# Redesigning a nanobody against a GIY-YIG nuclease family protein

The target is a GIY-YIG nuclease family protein from Ruoffia, and the sequence shown may be only one domain of it.

Target sequence: MDKKSRKQLINEYKNRKPEMGIISIKNNSTKERFLDISKSIQADLNSHRFKLKANWHPNHRIQVIWNEHSEADFEFSVIKELEYEDSTVDYTEKLEAILMECLEADHYASRLNKE

Starting nanobody, the first template: QVQLQESGGGLVQAGGSLRLSCKASGIILSKAGVTWYRQAPGKERELVALINPAGTILTVDSVKGRFTISRDNVQNTVYLEMNNLKPEDTAVYYCNAFLRGSSYEYWGQGTQVTVSS

Backbone model:
């Protein structure tokens, strides 16, 4: 990777501030809620929706429920946002801690990643 | 060992066309969900198009009618045919693949597409 290209990418990354937090995909009929950390909320929610529509989501349980219910039964949302200043910092540990709190607070919740 | 190698990127004028290829070794793409993603400067990475083993194709609205995903099972290659390119299509394009029941996703290194106005 050449020096100018890397410098350009770093500058562009610093000039944007993607929303980070805990994303949720919930089926209102079964009350089941699938949670994951996200460093790019809108992009991740869109990707999950497309994988489910294609019947090719890596989480088997959510794919089964998706196929058994109408899309209107699902709520795609953000349940916690992470406030941060420096977008170049790795927030994985902090996001995982928030995810654990969300999972402990909701008996119907499970991790979207790792079914 | 699995490798995904994208090719076909480059510089093109607005209104032009490019065809991206994702050639795989160590994984059979006809048995995988294969997805093209892109990441533009200053934007979030986004899914562009997906093809699953059954041949179901999904394409995001912003490129619908302009981009076509397809698969060549003999060459073990997935393509993204991009027509009527616009400056906002400028991005690094990544190929992604995974098998049903696996949490492990495979990624290529990406190929740069630059559309000049």
């Amino acid at each position: 990777m050449d020096k100018k290209s890397r410098k350009q990418l770093i500058n562009e990354y610093k000039n944007r501030k993607p929303e980070m937090g805990i994303i949720s995909i919930k089926n209102n009929s079964t009350k089941e809620r699938f949670l994951d950390i996200s460093k790019s909320i809108q992009a991740d929610l869109n990707s999950h929706r497309f994988k489910l529509k294609a019947n090719w989501h890596p989480n088997h349980r959510i794919q089964v429920i998706w196929n058994e219910h109408s899309e209107a039964d699902f709520e795609f949302s953000v349940i916690k946002e992470l406030e941060y200043e420096d977008s170049t910092v790795d927030y994985t540990e902090k996001l995982e801690a928030i995810l654990m709190e969300c999972l402990e607070a909701d008996h119907y919740a499970s991790r979207l990643n790792k079914e | 060992q699995v490798q995904l190698q994208e090719s076909g990127g480059g510089l093109v004028q607005a209104g032009g066309s490019l065809r991206l290829s994702c050639k795989a070794s160590g994984i059979i793409l006809s048995k995988a969900g294969v997805t093209w993603y892109r990441q533009a400067p200053g934007k979030e990475r986004e899914l562009v198009a997906l093809i699953n083993p059954a041949g179901t194709i999904l394409t995001v609205d912003s490129v619908k009618g302009r981009f076509t995903i397809s698969r060549d099972n003999v060459q073990n290659t997935v393509y993204l045919e991009m027509n009527n390119l616009k400056p906002e299509d400028t991005a690094v394009y990544y190929c992604n693949a995974f098998l049903r029941g696996s949490s492990y996703e495979y990624w290529g290194q990406g190929t740069q597409v630059t559309v000049s106005s």

Residues are numbered sequentially along each chain, not by an antibody scheme. Every structure here is a model, and every verdict on whether an edit strengthens, weakens or preserves binding is computed, not measured.

## Step 1: L50Y + S102Y

Together these edits to the template are predicted to be strongly damaging, so the template stays as it is. Leu50, in the binder's CDR2 loop, rests against Lys51 and Ala54 of the target. Ser102, in CDR3, only grazes target Pro58. With both tyrosines in place, the model no longer settles on a reliable placement, so no new contacts can be read. Tyrosine is much bulkier than either original residue, and crowding may be the problem.

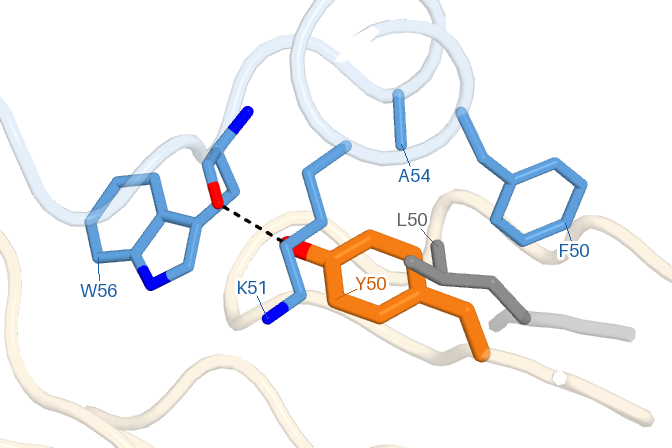
L50Y in close-up, with the old side chain gray, the new one orange, and target residues Phe50, Lys51, Ala54 and Trp56 blue. The close-ups each come from a single predicted structure, whose polar contacts are dashed; only those that persist from model to model count as bonds in the text.

## Step 2: K31L + N52R

This pair falls far behind the template in the prediction and is dropped. Lys31, in CDR1, sits at the edge of target Trp56 and makes little contact. Asn52, in CDR2, does more: its side chain hydrogen-bonds to the backbone of target Ala54 and lies against Trp56. The edited complex has no dependable pose, so the fate of those contacts is unknown. Arginine is far longer than asparagine and may not fit the same space.

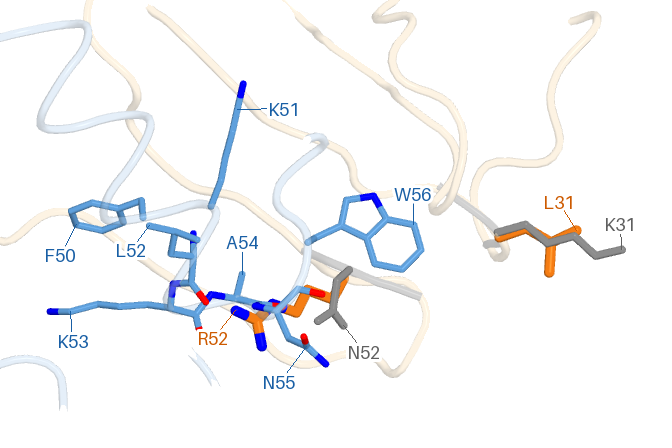
N52R and K31L, laid onto the earlier design's pose, near target residues Ala54, Asn55 and Trp56.

## Step 3: L50F + L99E

The combination is predicted to be harmful, and the template is kept. Leu50 again gives up its place against target Lys51 and Ala54, this time to phenylalanine. Leu99, in CDR3, lies lightly beside target Trp56. Once more the model gives no trustworthy view of the new interface. One plausible reason is that L99E puts a charge beside a large aromatic ring where an oily side chain had been.

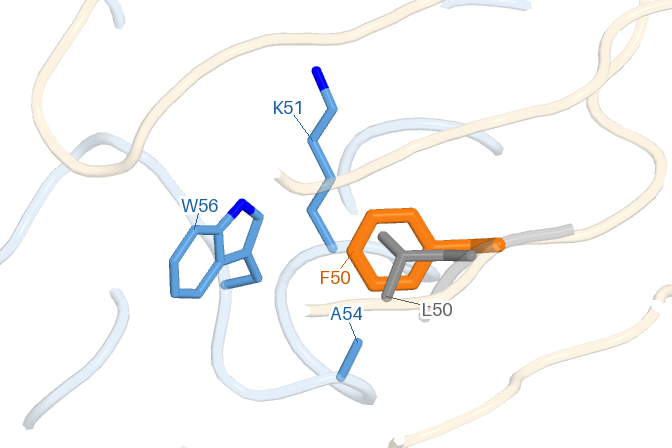
L50F beside target residues Lys51, Ala54 and Trp56.

## Step 4: N52T + F98L

This pair is predicted to be helpful, and both edits enter the template. The contacts do not obviously say why. Thr52 still lies against target Trp56 but loses asparagine's hydrogen bond to the backbone of Ala54. Leu98, in CDR3, keeps Trp56 and Pro58, along with its backbone hydrogen bond to Trp56, but gives up Lys51. Elsewhere, the binder's Thr56 gains target Ala54, while Leu47 loses Ser47 and Leu50 loses Lys51. The two edits arrive together, so neither can claim the gain.

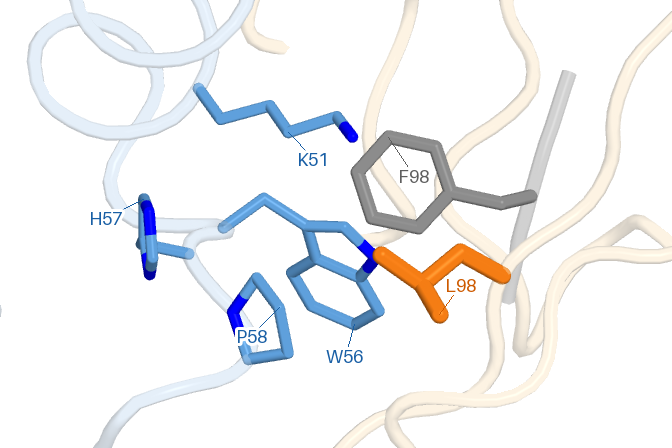
F98L beside target residues Lys51, Trp56, His57 and Pro58.

## Step 5: K31R + S102G

Compared with the new template, this pair comes out behind in the prediction and is not kept. Neither position changes much locally: Arg31 still only brushes target Trp56, and Gly102 still only brushes Pro58. The differences lie elsewhere. The binder's Tyr37 gains a hydrogen bond to target Lys51, but Glu44 loses its contact with Pro18 and its hydrogen bond to Ser40, and Glu105 loses its salt bridge with Lys51. Those losses may matter, though how the edits cause them is unclear.

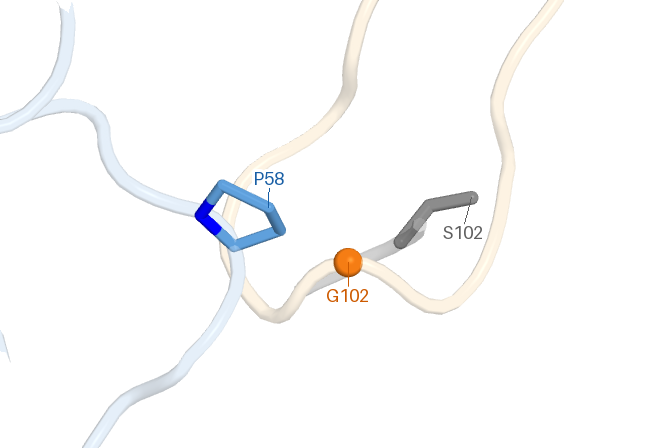
S102G beside target residue Pro58.

## Step 6: L98F + Y104A

These edits are predicted to be advantageous, and both are carried forward. L98F restores the starting residue at that position, while Thr52 remains. Phe98 reaches target Lys51 as well as Trp56 and Pro58, and its larger aromatic surface is a likely contributor. Around it, Leu50 regains Lys51, Arg100 touches Pro58, and Gly101 forms a backbone-to-backbone hydrogen bond with Pro58. Position 104 has no steady target contact before or after, so any part played by Y104A is hard to see.

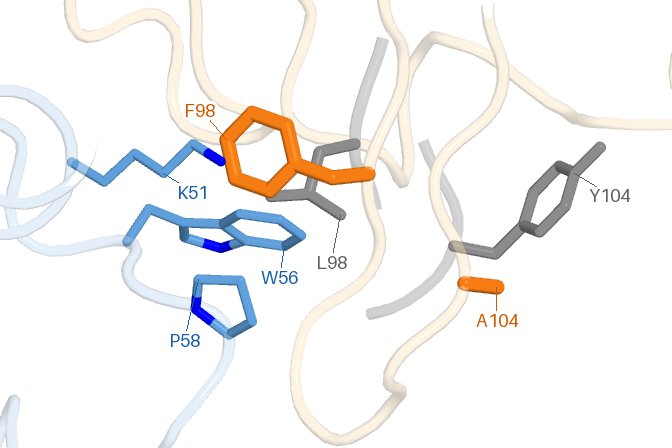
L98F and Y104A near target residues Lys51, Trp56 and Pro58.

## Step 7: T56Q + F98D

The prediction is strongly damaging, and the template stands. Asp98 only grazes target Trp56, where Phe98 had covered Lys51, Trp56 and Pro58. Gln56 has just a loose hold near Ala54 and Asn55, where Thr56 had rested on Ala54. Also lost are Tyr37's hydrogen bond to target Ser47 and the contacts of Arg100 and Gly101 with Pro58. Aspartate is small and charged, so it probably cannot replace phenylalanine's broad oily surface.

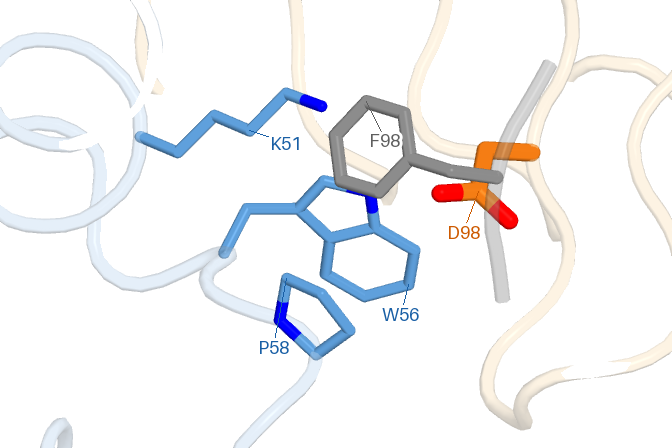
F98D beside target residues Lys51, Trp56 and Pro58.

## Step 8: A32P + P53F

This pair ranks far behind the template and is discarded. Ala32, in CDR1, lies near target Trp56 without much contact, whereas Pro53, in CDR2, rests directly on that tryptophan. The edited model offers no reliable pose. Phenylalanine is aromatic, like Trp56, but it is also larger than proline, and the extra size may not be accommodated. A32P could equally be at fault.

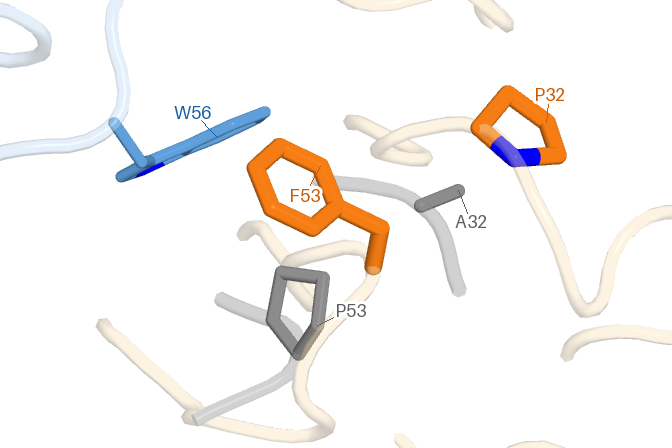
P53F and A32P near target residue Trp56.

## Step 9: L50F + L58P

The outcome is predicted to be very harmful, and neither edit is kept. Yet Phe50 of the binder gains contacts, touching the target's Phe50, Lys51, Ala54 and Trp56. Position 58, also in CDR2, goes the other way: Leu58 had covered target Phe50, Lys53 and Ala54, while Pro58 barely reaches Phe50. The smaller proline probably leaves that patch poorly covered. New contacts from the binder's Ile57 and Ser103 do not rescue the prediction, so a longer contact list is no guarantee of a better design.

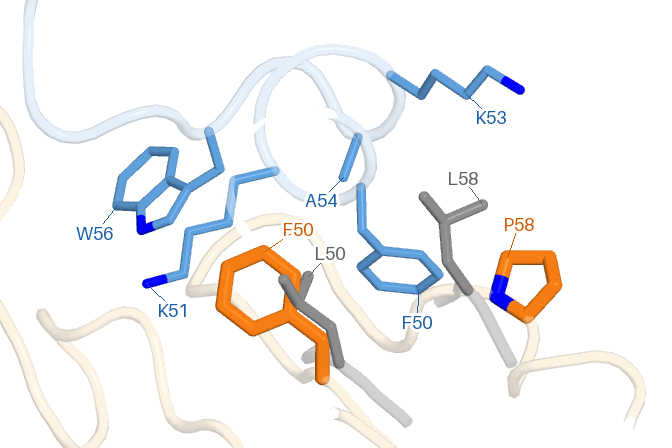
L50F and L58P near target residues Phe50, Lys51, Lys53, Ala54 and Trp56.

## Step 10: L58E + S103L

Here too the prediction is heavily unfavorable, and the template is unchanged. Glu58 still touches target Lys53 and Ala54 but loses Phe50. An acid near a lysine sounds attractive, but charge probably suits the oily part of this patch poorly. In CDR3, Ser103 loses a backbone-to-backbone hydrogen bond with target Lys114, and Leu103 makes only light contact there. The whole binder also shifts, costing Phe98 its contact with Trp56, so the two edits cannot be judged separately.

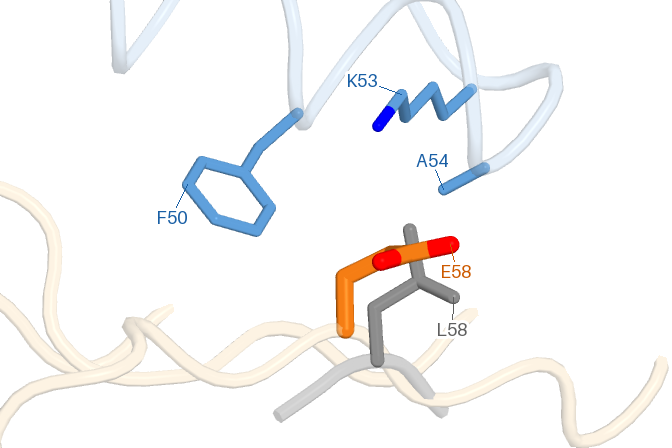
L58E beside target residues Phe50, Lys53 and Ala54.

## Step 11: K31R + G33K

This CDR1 pair is predicted to be severely damaging and goes no further. Lys31 and Gly33 both lie at the margin of target Trp56. The new complex has no dependable pose, so the cause cannot be read from contacts. K31R keeps the positive charge, while G33K puts a long side chain where there was none; lack of room is a reasonable suspicion.

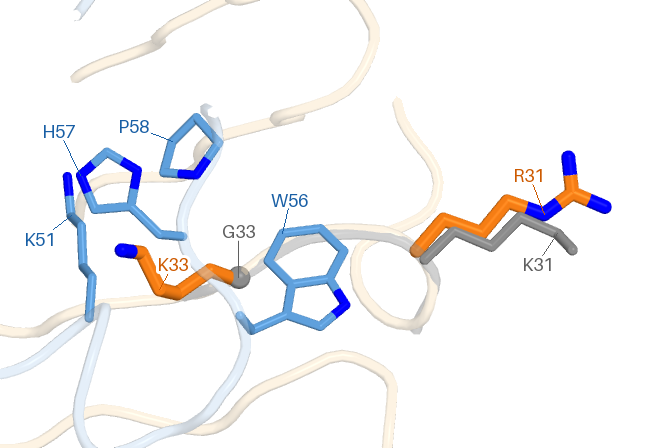
G33K and K31R, laid onto the earlier design's pose, near target residues Lys51, Trp56, His57 and Pro58.

## Step 12: G33N + E105L

The pair comes out far behind in the prediction, leaving the template intact. Asn33 is shorter than the lysine just tried but still adds bulk beside target Trp56. Glu105, in CDR3, sits near target Lys51, with which it formed a salt bridge in the starting design. Leucine has no charge to offer that lysine. The model again fails to settle, and either edit could be responsible.

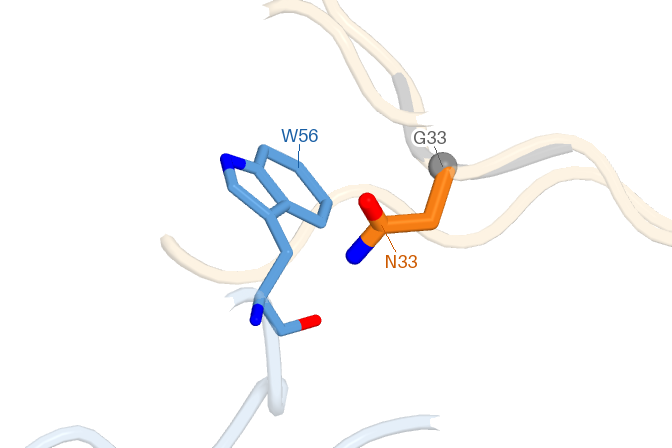
G33N, laid onto the earlier design's pose, beside target residue Trp56.

## Step 13: A54V + L99F

These edits are predicted to be helpful, and both join the template. The visible contacts do not explain it. Position 54 of the binder, in CDR2, has no steady target contact with either residue, and Phe99 grazes target Trp56 and Pro58 much as Leu99 did. Arg100 even loses its contact with Pro58. The benefit belongs to the pair until something separates them.

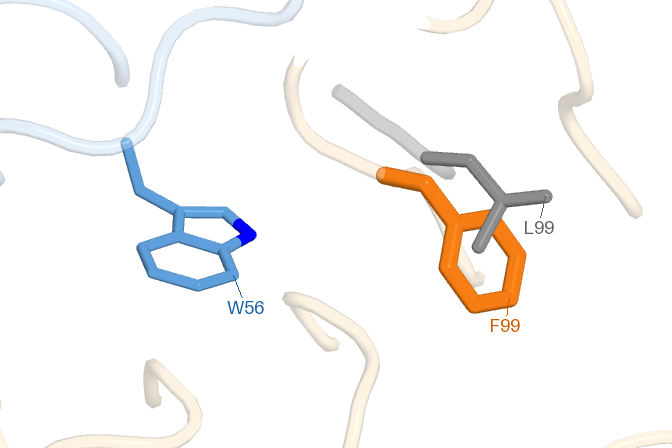
L99F beside target residue Trp56.

## Step 14: K31I + F99L

This combination is predicted to be harmful, so Lys31 and Phe99 stay. F99L undoes half of the previous step while leaving Val54 in place. Leu99 still grazes target Pro58 but no longer Trp56, and Ile31 remains only loosely near Trp56. Tyr37 loses its contact with target Ser47, and Glu105 its salt bridge with Lys51. The result fits a useful role for Phe99, whose aromatic ring is larger than leucine's side chain, but K31I changes at the same time.

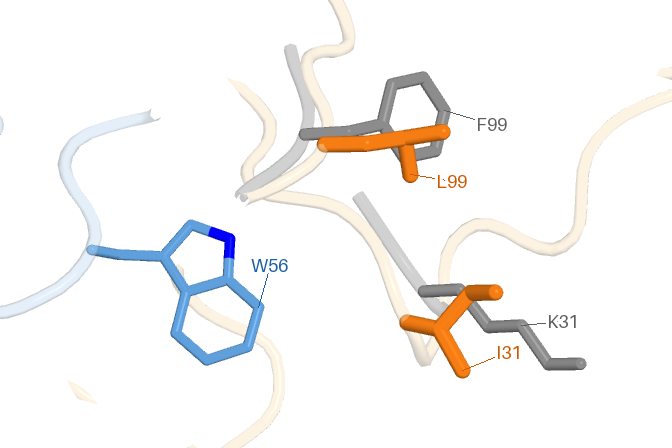
F99L and K31I near target residue Trp56.

## Step 15: L50F + T56Y

The verdict is strongly unfavorable, and the template remains. Locally little seems wrong: Phe50 touches target Lys51 and Ala54, and Tyr56 still rests on Ala54. The losses are further off, in Tyr37's contact with target Ser47, Glu44's hydrogen bond to the backbone of Ala43, and Leu58's contact with Lys53. Two larger side chains may disturb the neighboring fit.

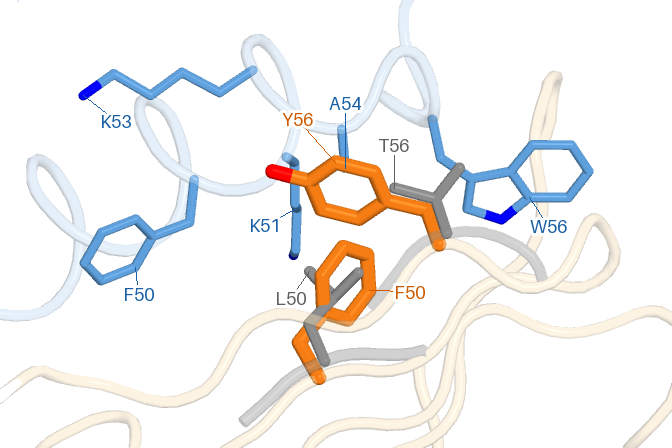
L50F and T56Y near target residues Phe50, Lys51, Lys53, Ala54 and Trp56.

## Step 16: F99A + S103D

Against the template, this pair is predicted to be highly damaging and is rejected. Ala99 has no steady target contact. Ser103 had hydrogen-bonded to target Glu115, whereas Asp103 merely grazes it and Pro58; two negative charges probably repel each other. Phe98 also loses Lys51, and Gly101 its hydrogen bond with Pro58. Glu44 and Leu47 gain contacts with the target's Ser40, Gln42 and Ser47, without offsetting the damage in the prediction.

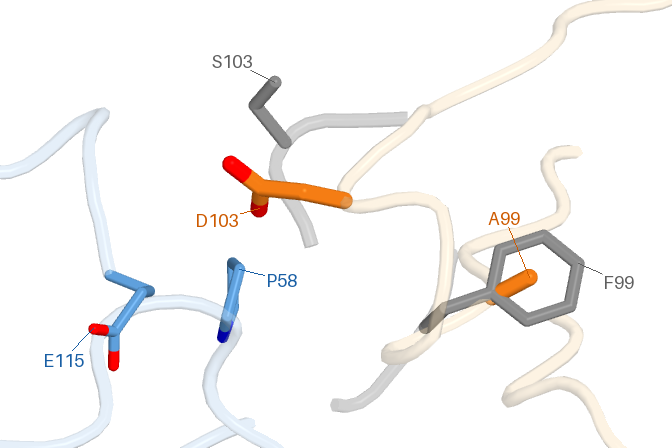
S103D and F99A near target residues Pro58 and Glu115, with the old binder laid onto the new pose.

## Step 17: L58M + R100E

Predicted to be strongly harmful, these edits are also left out. Met58 keeps all of Leu58's contacts, with target Phe50, Lys53 and Ala54. Glu100 still lies against Trp56 but trades Arg100's hydrogen bond to the backbone of Asn55 for one to His60. The binder's Arg45 also loses its salt bridge with target Asp44. The charge reversal at position 100 is the likelier culprit, though L58M is not cleared.

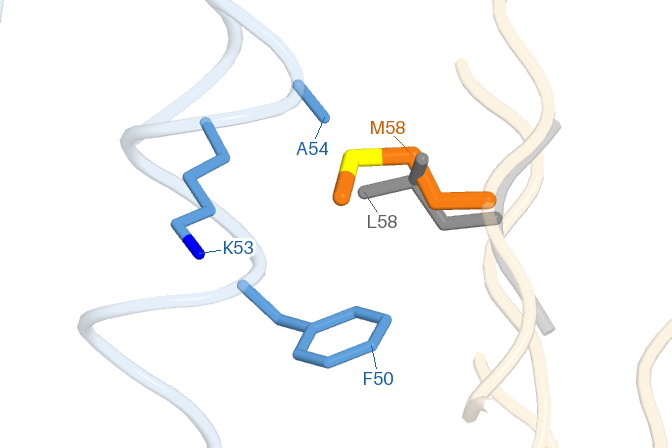
L58M beside target residues Phe50, Lys53 and Ala54.

## Step 18: T52Q + E105Q

The pair is predicted to be very damaging, and the template is retained. Thr52 rests on target Trp56, and Glu105 forms a salt bridge with Lys51. No reliable pose emerges with the two glutamines. Neutral glutamine cannot form that salt bridge, which may contribute, while at position 52 it is longer than threonine.

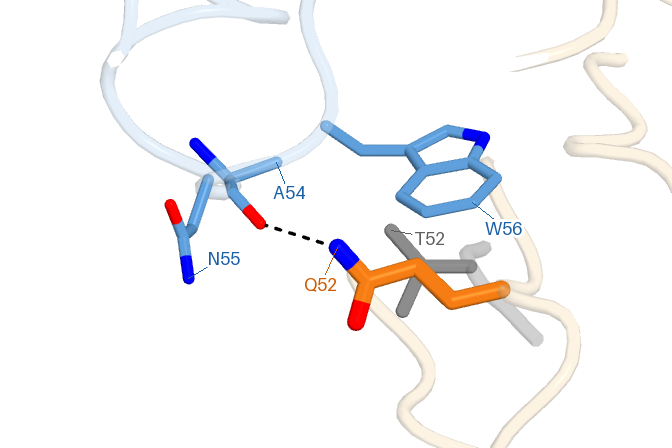
T52Q beside target residues Ala54, Asn55 and Trp56.

## The final design

The best design is the template from step 13. It differs from the start by N52T, A54V, L99F and Y104A, and is predicted to be far better.

Final nanobody: QVQLQESGGGLVQAGGSLRLSCKASGIILSKAGVTWYRQAPGKERELVALITPVGTILTVDSVKGRFTISRDNVQNTVYLEMNNLKPEDTAVYYCNAFFRGSSAEYWGQGTQVTVSS

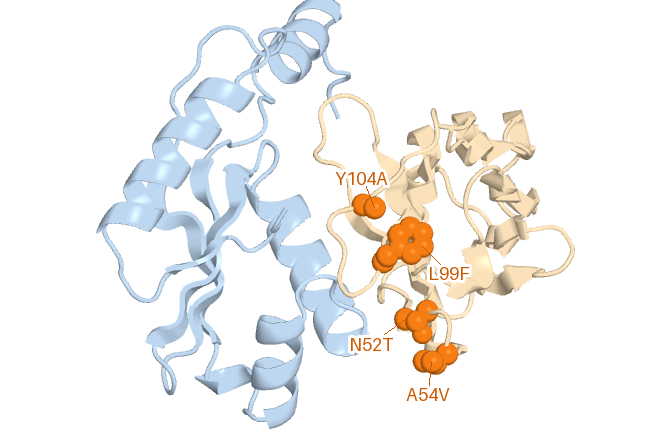
The whole final complex, with the target pale blue, the binder pale orange, and the side chains that differ from the start shown as orange spheres.

## What this target wants from a binder

The predictions favor an oily, well-fitted center with polar and charged contacts around it. Leu58 covers target Phe50, Lys53 and Ala54, and proline, glutamate and methionine all accompany losses there. Leu50 sits on Lys51; every aromatic tried in its place ranks worse, even when it gains contacts. Since each of these edits had a partner, the preference for leucine is strong but not proven.

Around target Trp56, the predictions favor Thr52, Pro53 and a large aromatic at 98, where aspartate fares badly. Leu98 appeared in one improved pair, so it is not ruled out. Phe99 looks preferable to leucine, alanine or glutamate, again with partners involved. Gly33 is best left small.

Charge matters at the edges. Glu105 suits Lys51, Arg100 suits the Asn55 backbone, and Ser103 suits Glu115, where another acid is best avoided. The gains linked to N52T, A54V and Y104A remain unexplained by contacts, and are better treated as observations than as rules.